Mutations in a minibinder against a Giardia intestinalis SAR1 family GTPase

The binder covered an exposed β-strand edge of the target, a neighbouring helical patch with aromatic and aliphatic side chains, and a long loop leading into the strand. The target was a SAR1 family GTPase from Giardia intestinalis, and the binder had 63 residues.

Target sequence: MHLIKLGIFGAVHSGKSTIAEFYTELTKRDDKGNLPQYVPTVGLRILESEKRLTDESGSQVDVSLQIWDASGDPAYEFAYNRIAEQLDGLIIVVPSTELNIDKYVRRYYDLITPNTKFSSGAGIGFILVFVHYNGKIAGRDVFLEDRTLATIPVIKTSMDAEPSRISTAIDDFVHKCHLAKASADNDLLVLN

Starting binder: MSAIEEVDGEYFQRWEDTMEDADGNEVDIFLLGYFEPERDADGNVVRLTRKEIDIKFVPRDER

Computed backbone of the complex, before any changes:
């Protein structure tokens, strides 16, 4: 069973933490005053769950999942690149109110990816963009116009209106990361 | 890593570590792991599963 590490990045109030909590089924923490020391100013939060994925043959695969929820506060951006060194995949969450999605995504890409696998041509395939709505999803499909980022998928999401879009998108993304990781381990065993 | 602590039915673990920033400077990190207890029919905790780790950074340029 592989451990899959996904990083989720975005501005404060982008909805990224809500997405991470929803997907990892973190539902019991409504009274954080019970902890001896609640720490609301957190640079990074790792949410853990186990997922059962179904492959194309109908076989089930169990994965151990971590979602690394990086603070959107600019004071913590210094850590993004080092965090990304640990990750199998990246999710960048854009709030639907963002006027220039290309600039937003380019900024986060440049903060996160230098000297990581994600800056390679093959590695860009492990980046996913959500445009997250409060309420109903609206407008046309969105594509990044930046030529170096154009292959990154952009999915419109809404916790309120269509939470299953989030589940499906992340399930598929975790499965992609799992397949890549499983293939690499198999190649190591064969190279004798 | 410290032992798992219990306060008011909440289970957690605290520890410290370091990481490097992009410039190679050492940054202290403080970790708080939160555990979910699984109980038997008598109410005894039979398993603790980690669900969340909060990581606080202490930047060295706080002056």
């Amino acid at each position: 069973m592989h451990l899959i590490k996904l990083g989720i990045f975005g501005a404060v109030h982008s909805g990224k933490s809500t997405i991470a909590e929803f997907y990892t089924e973190l539902t019991k923490r409504d009274d954080k005053g019970n902890l001896p020391q609640y720490v609301p100013t957190v640079g990074l939060r790792i949410l853990e769950s186990e997922k059962r994925l179904t492959d194309e043959s109908g076989s089930q695969v169990d994965v151990s999942l971590q979602i690394w929820d990086a603070s959107g506060d600019p004071a913590y951006e210094f850590a993004y690149n080092r965090i990304a060194e640990q990750l199998d995949g990246l999710i960048i969450v854009v709030p639907s109110t963002e006027l220039n999605i290309d600039k937003y995504v380019r900024r986060y890409y440049d903060l996160i990816t230098p000297n990581t696998k994600f800056s390679s041509g093959a590695g860009i395939g492990f980046i996913l963009v959500f445009v997250h709505y409060n309420g109903k999803i609206a407008g046309r499909d969105v594509f990044l116009e930046d030529r170096t980022l154009a292959t990154i998928p952009v999915i419109k999401t809404s916790m309120d209106a269509e939470p299953s879009r989030i589940s499906t998108a992340i399930d598929d993304f975790v499965h992609k990361c799992h397949l890549a990781k499983a293939s690499a381990d198999n190649d190591l065993l064969v190279l004798n | 890593m410290s032992a798992i602590e219990e306060v008011d039915g909440e289970y957690f673990q605290r520890w410290e570590d370091t990481m490097e920033d992009a410039d190679g400077n050492e940054v202290d990190i403080f970790l708080l792991g939160y555990f979910e207890p699984e109980r038997d029919a008598d109410g005894n905790v039979v398993r603790l599963t980690r669900k969340e780790i909060d990581i606080k950074f202490v930047p060295r340029d706080e002056r």

Structures and outcomes alike were computed, with every verdict resting on a predicted interface and none on an assay. Each mutant was made from, and compared with, the best binder so far, called the parent.

Mutant 1. Y34F/K51G scored far below the parent, with no reliable pose. Binder Tyr34 had rested on target Arg29 and Leu35, while Lys51, in the binder's fourth strand, had paired its backbone with target Glu48. Glycine favors strands poorly and may have loosened that pairing, though the two mutations were not separated.

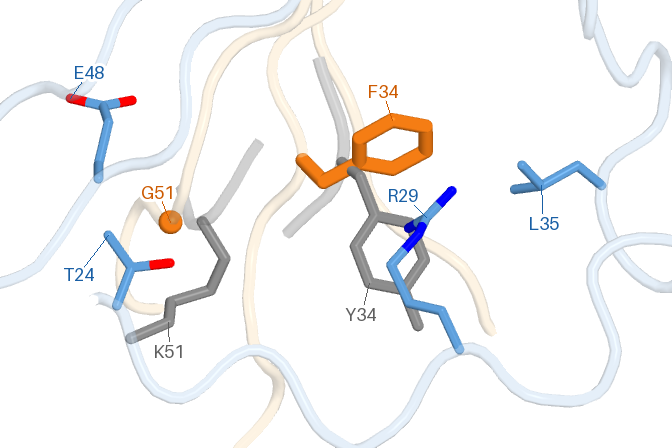
Y34F/K51G laid onto the parent's pose near target Thr24, Arg29, Leu35 and Glu48, with old side chains gray, new ones orange and target residues blue. Throughout, dashed lines are the polar contacts of just the one model drawn; the discussion ignores those that don't recur across predictions.

Mutant 2. D21S/I55L was predicted to be strongly deleterious, and the model could not place it with confidence. Binder Asp21 had contacted target Phe78 and Arg82. Ile55 had paired with the backbone of target Gly43 and Leu44 and packed against Leu44 and Ile46, a site that may demand isoleucine's particular shape.

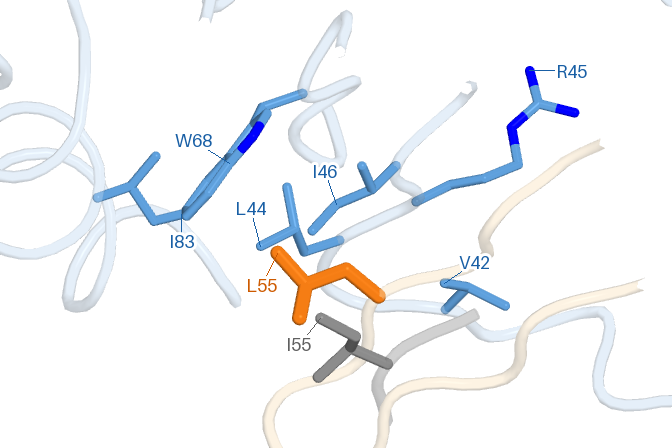
I55L laid onto the parent's pose among target Val42, Leu44, Ile46, Trp68 and Ile83.

Mutant 3. E10I outperformed the parent in silico and replaced it. In the binder's second strand, Glu10 had leaned on target Leu35; isoleucine kept that contact and added Asp31, although binder Tyr34 lost target Arg29. A nonpolar, strand-favoring residue plausibly suited the leucine better than a carboxylate did.

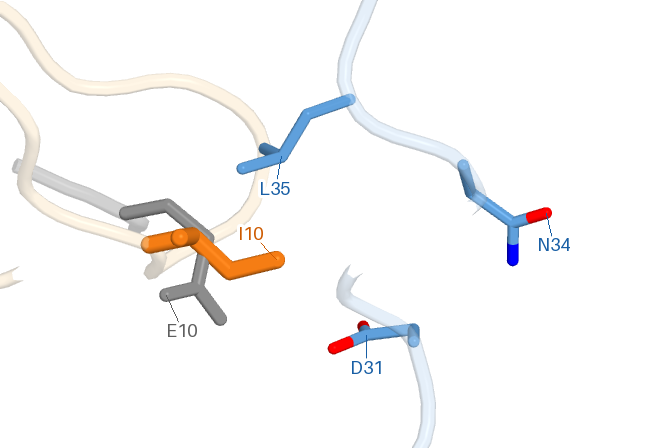
E10I beside target Asp31, Asn34 and Leu35.

Mutant 4. For E20D/R50K/K51Q, predicted affinity was much lower, and no dependable pose emerged. Binder Glu20 had only grazed target Arg82, but Arg50 and Lys51 had held target Glu48 through a salt bridge and backbone pairing, respectively. Disturbing that end of the strand was a plausible cause.

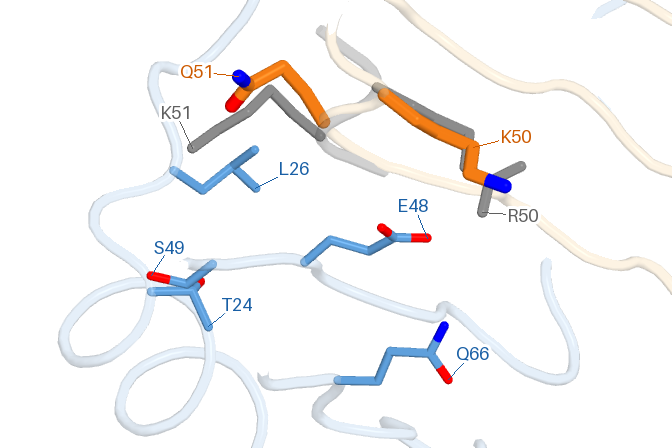
K51Q and R50K near target Thr24, Leu26, Glu48 and Gln66.

Mutant 5. D21R/E36A/E52A was predicted to be neutral, and the parent stayed. Binder Arg21 retained the contacts with target Phe78 and Arg82, and Ala36 lost a faint one with Thr27. Ala52 gave up salt bridges to target Lys32 and Arg45 and packing on Leu26, Arg45 and Leu47. The pose shifted, and new contacts, including binder Met19 on target Ala79, may have compensated.

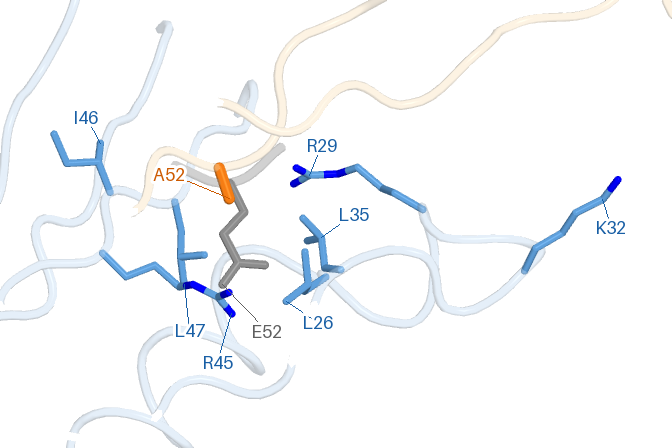
E52A near target Leu26, Lys32, Arg45 and Leu47.

Mutant 6. R39Y underperformed severely in silico and yielded no trustworthy complex. Arg39, in the binder's third strand, had made no stable contact with the target, so the contacts did not explain the loss.

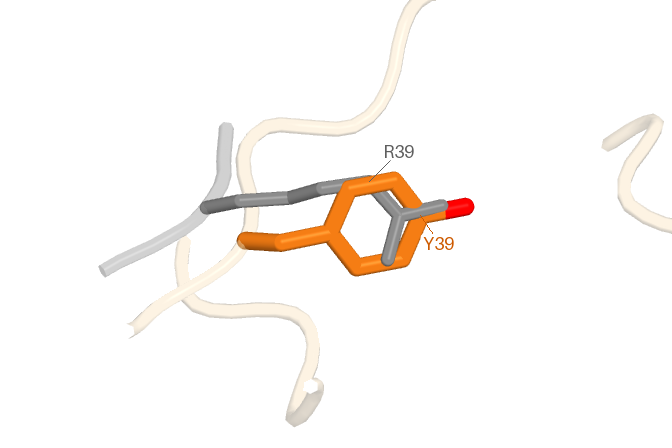
R39Y laid onto the parent's pose, with no target residue near enough to draw.

Mutant 7. R14L/Y34F/I55V scored far below the parent. Binder Leu14 scarcely reached target Gln37, against which arginine had packed, while Phe34 kept target Lys32 and Leu35 and added Tyr38. Val55 preserved the backbone pairing but, being one carbon shorter, lost target Ile46. Thinner packing at positions 14 and 55 could have accounted for the decline.

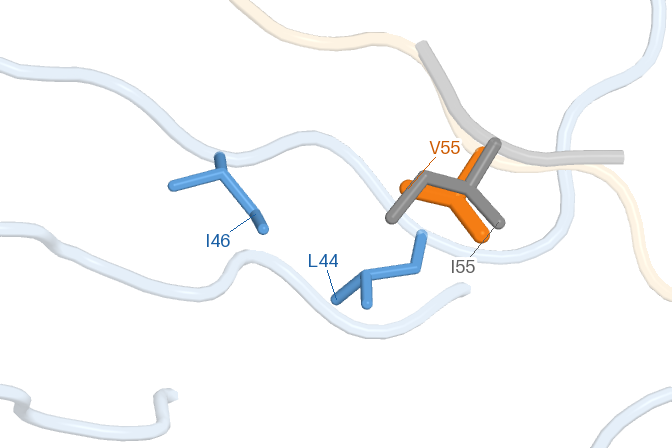
I55V opposite target Leu44 and Ile46.

Mutant 8. R50E alone was predicted to be very harmful, leaving the pose uncertain. It put a negative charge where binder Arg50 had formed a salt bridge with target Glu48, presumably turning attraction into repulsion.

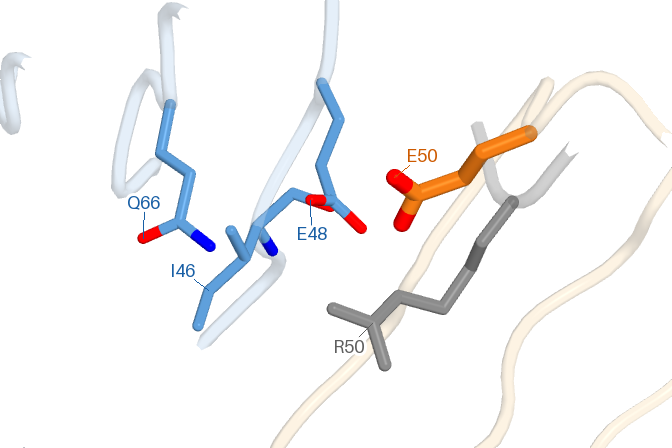
R50E laid onto the parent's pose near target Ile46, Glu48 and Gln66.

Mutant 9. With K56V, predicted affinity was about unchanged, and the mutation was not kept. Binder Lys56 had packed against target Val39, and valine touched both Val39 and Val42. This fourth-strand position apparently needed no charge and gained little from extra nonpolar contact.

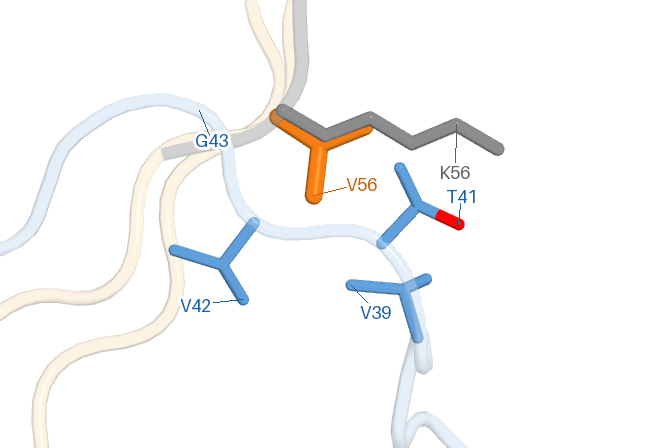
K56V beside target Val39, Thr41, Val42 and Gly43.

Mutant 10. I10M/I55V/F57Q was predicted to be strongly deleterious, and no convincing pose was found. Binder Ile10 had contacted the target loop and Ile55 the target strand, while Phe57 had nestled among target Gly43, Leu44, Tyr76, Phe78 and Ala79. Polar glutamine was probably a poor match for that hydrophobic site, although all three mutations could have contributed.

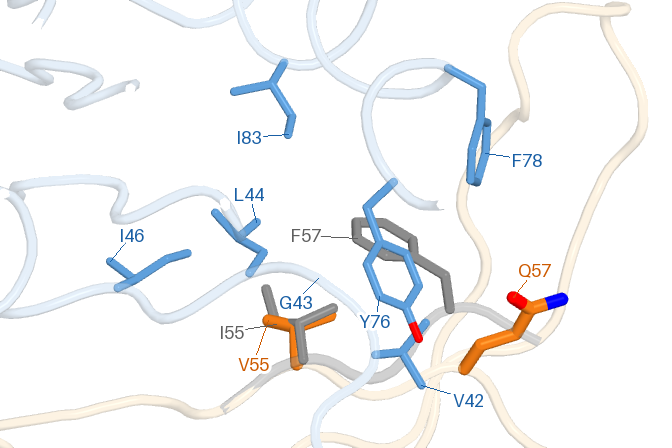
I55V and F57Q near target Leu44, Ile46, Tyr76 and Phe78.

Mutant 11. R14Y/Y34K/F57L underperformed the parent in silico. Binder Tyr14 lost target Gln37, and Lys34 exchanged packing on target Lys32 and Leu35 for a glancing contact with Asp31. Leu57 reached only target Gly43 and Tyr76, suggesting that it filled the site less well than a ring. Two salt bridges to target Lys32 also disappeared.

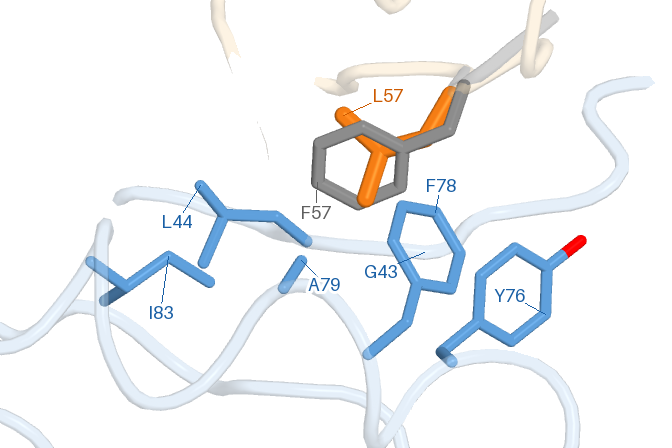
F57L among target Gly43, Leu44, Tyr76, Phe78 and Ala79.

Mutant 12. Y34F/K51R scored above the parent and was carried forward. Binder Phe34 added target Arg29 and Tyr38 to its contacts with Lys32 and Leu35. Arg51 kept the strand pairing and also hydrogen-bonded to the backbone of target Thr24, Glu25 and Glu48, as a guanidinium group with several donors can. Since Y34F had also appeared in two poorly scoring mutants, Arg51 was an attractive but unproven explanation.

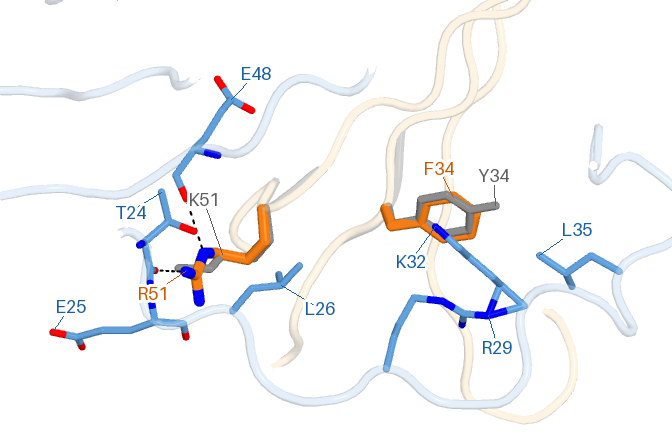
K51R and Y34F near target Thr24, Glu25, Arg29, Lys32, Leu35 and Glu48.

Mutant 13. Predicted affinity was far lower for R14S/E36L/I53L. Binder Leu53 kept its backbone pairing with target Ile46 and packed against it, and Leu36 reached target Asn34. However, Ser14 lost target Gln37, binder Val7 and Phe12 left target Leu35, and binder Leu32 left target Tyr38. A looser hold on the loop may have outweighed the gains.

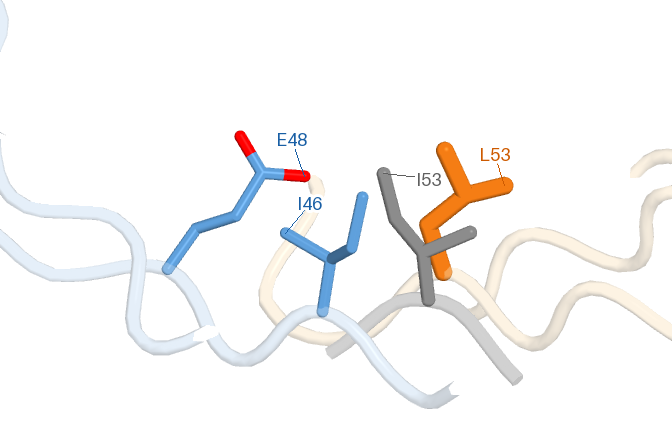
I53L opposite target Ile46 and Glu48.

Mutant 14. M19F/E36Q/E52R was predicted to be beneficial and became the parent. Binder Met19 had merely brushed target Ala79 and Arg82, whereas phenylalanine packed against both and against Phe78. Gln36 hydrogen-bonded to target Asp31. Arg52 traded its salt bridges for a hydrogen bond to the backbone of target Pro36, still packing on Leu47 and Arg45 despite the latter's like charge. The pose shifted: binder Asp54 gained a salt bridge with target Arg45, and several contacts with target Leu35 were lost. No single mutation could be credited.

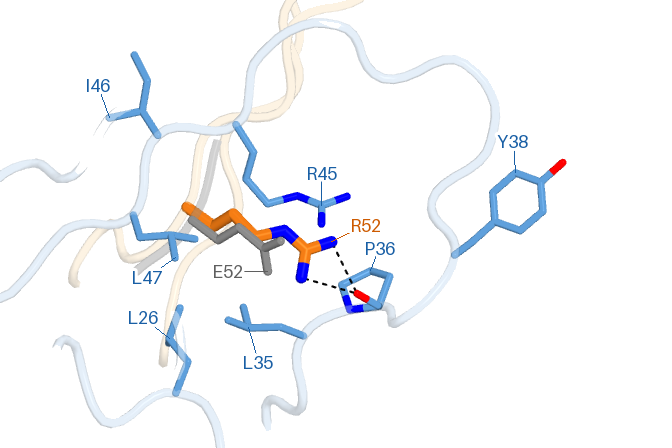
E52R near target Pro36, Tyr38, Arg45 and Leu47.

Mutant 15. F19S scored far below the parent. The small polar serine lost all of the ring's packing on target Phe78, Ala79 and Arg82, and binder Asp54 lost its salt bridge. This single mutation supported a role for nonpolar bulk against the helical patch.

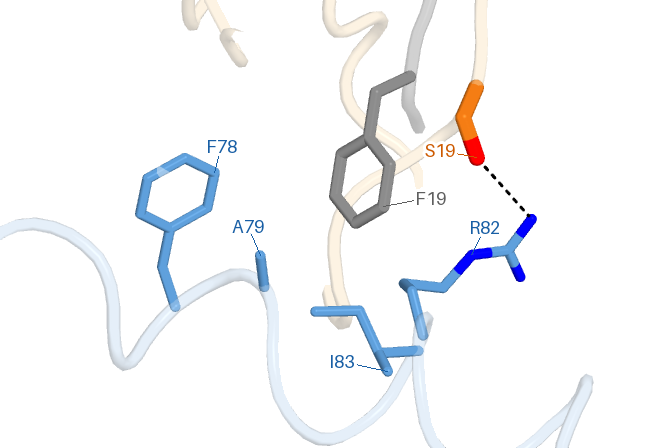
F19S facing target Phe78, Ala79, Arg82 and Ile83.

Mutant 16. P37A/P59K was predicted to be harmless but no help, so the parent was retained. Binder position 37 exchanged a faint contact with target Gly33 for faint ones with Asp31 and Asn34. Lys59, in a binder loop, reached target Phe78, which proline had not. Both positions appeared peripheral.

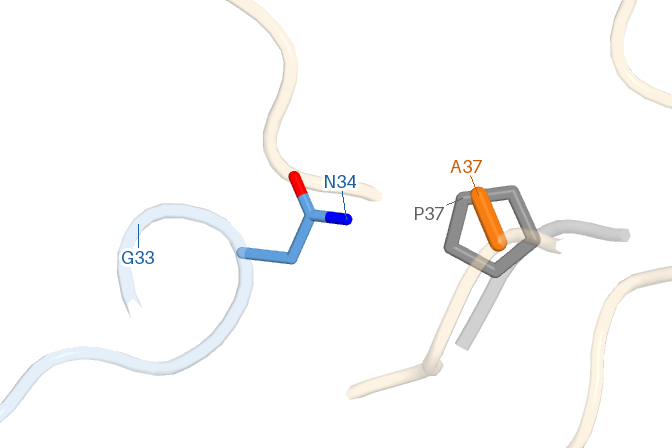
P37A near target Gly33 and Asn34.

The best design was mutant 14, carrying E10I/M19F/Y34F/E36Q/K51R/E52R. It scored far above the starting binder, and its interface was predicted with confidence.

Final binder: MSAIEEVDGIYFQRWEDTFEDADGNEVDIFLLGFFQPERDADGNVVRLTRRRIDIKFVPRDER

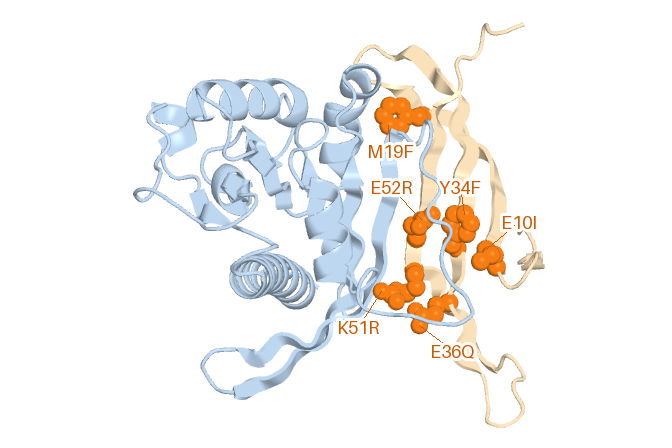
The final complex, with the target pale blue, the binder pale orange and side chains that differ from the start as orange spheres.

Overall, the predictions favored a binder strand pairing through positions 51, 53 and 55 with target Glu48, Ile46, Leu44 and Gly43. At one end, they favored Arg50 for the salt bridge to target Glu48 and Arg51 for hydrogen bonds to the target backbone. At the other, they favored Ile55 against target Leu44 and Ile46, with aromatic rings at 19 and 57 on the patch around target Phe78 and Ala79. Nonpolar Ile10 and Phe34 suited the target loop, ending up against Pro36, while positions 37, 52, 56 and 59 appeared more tolerant.

The clearest things to avoid were an acid at 50, a small polar residue at 19 and, for unexplained reasons, tyrosine at 39. Glycine or glutamine at 51 and replacements of Arg14, Ile53, Ile55 or Phe57 were also disfavored, though only in combination with other mutations.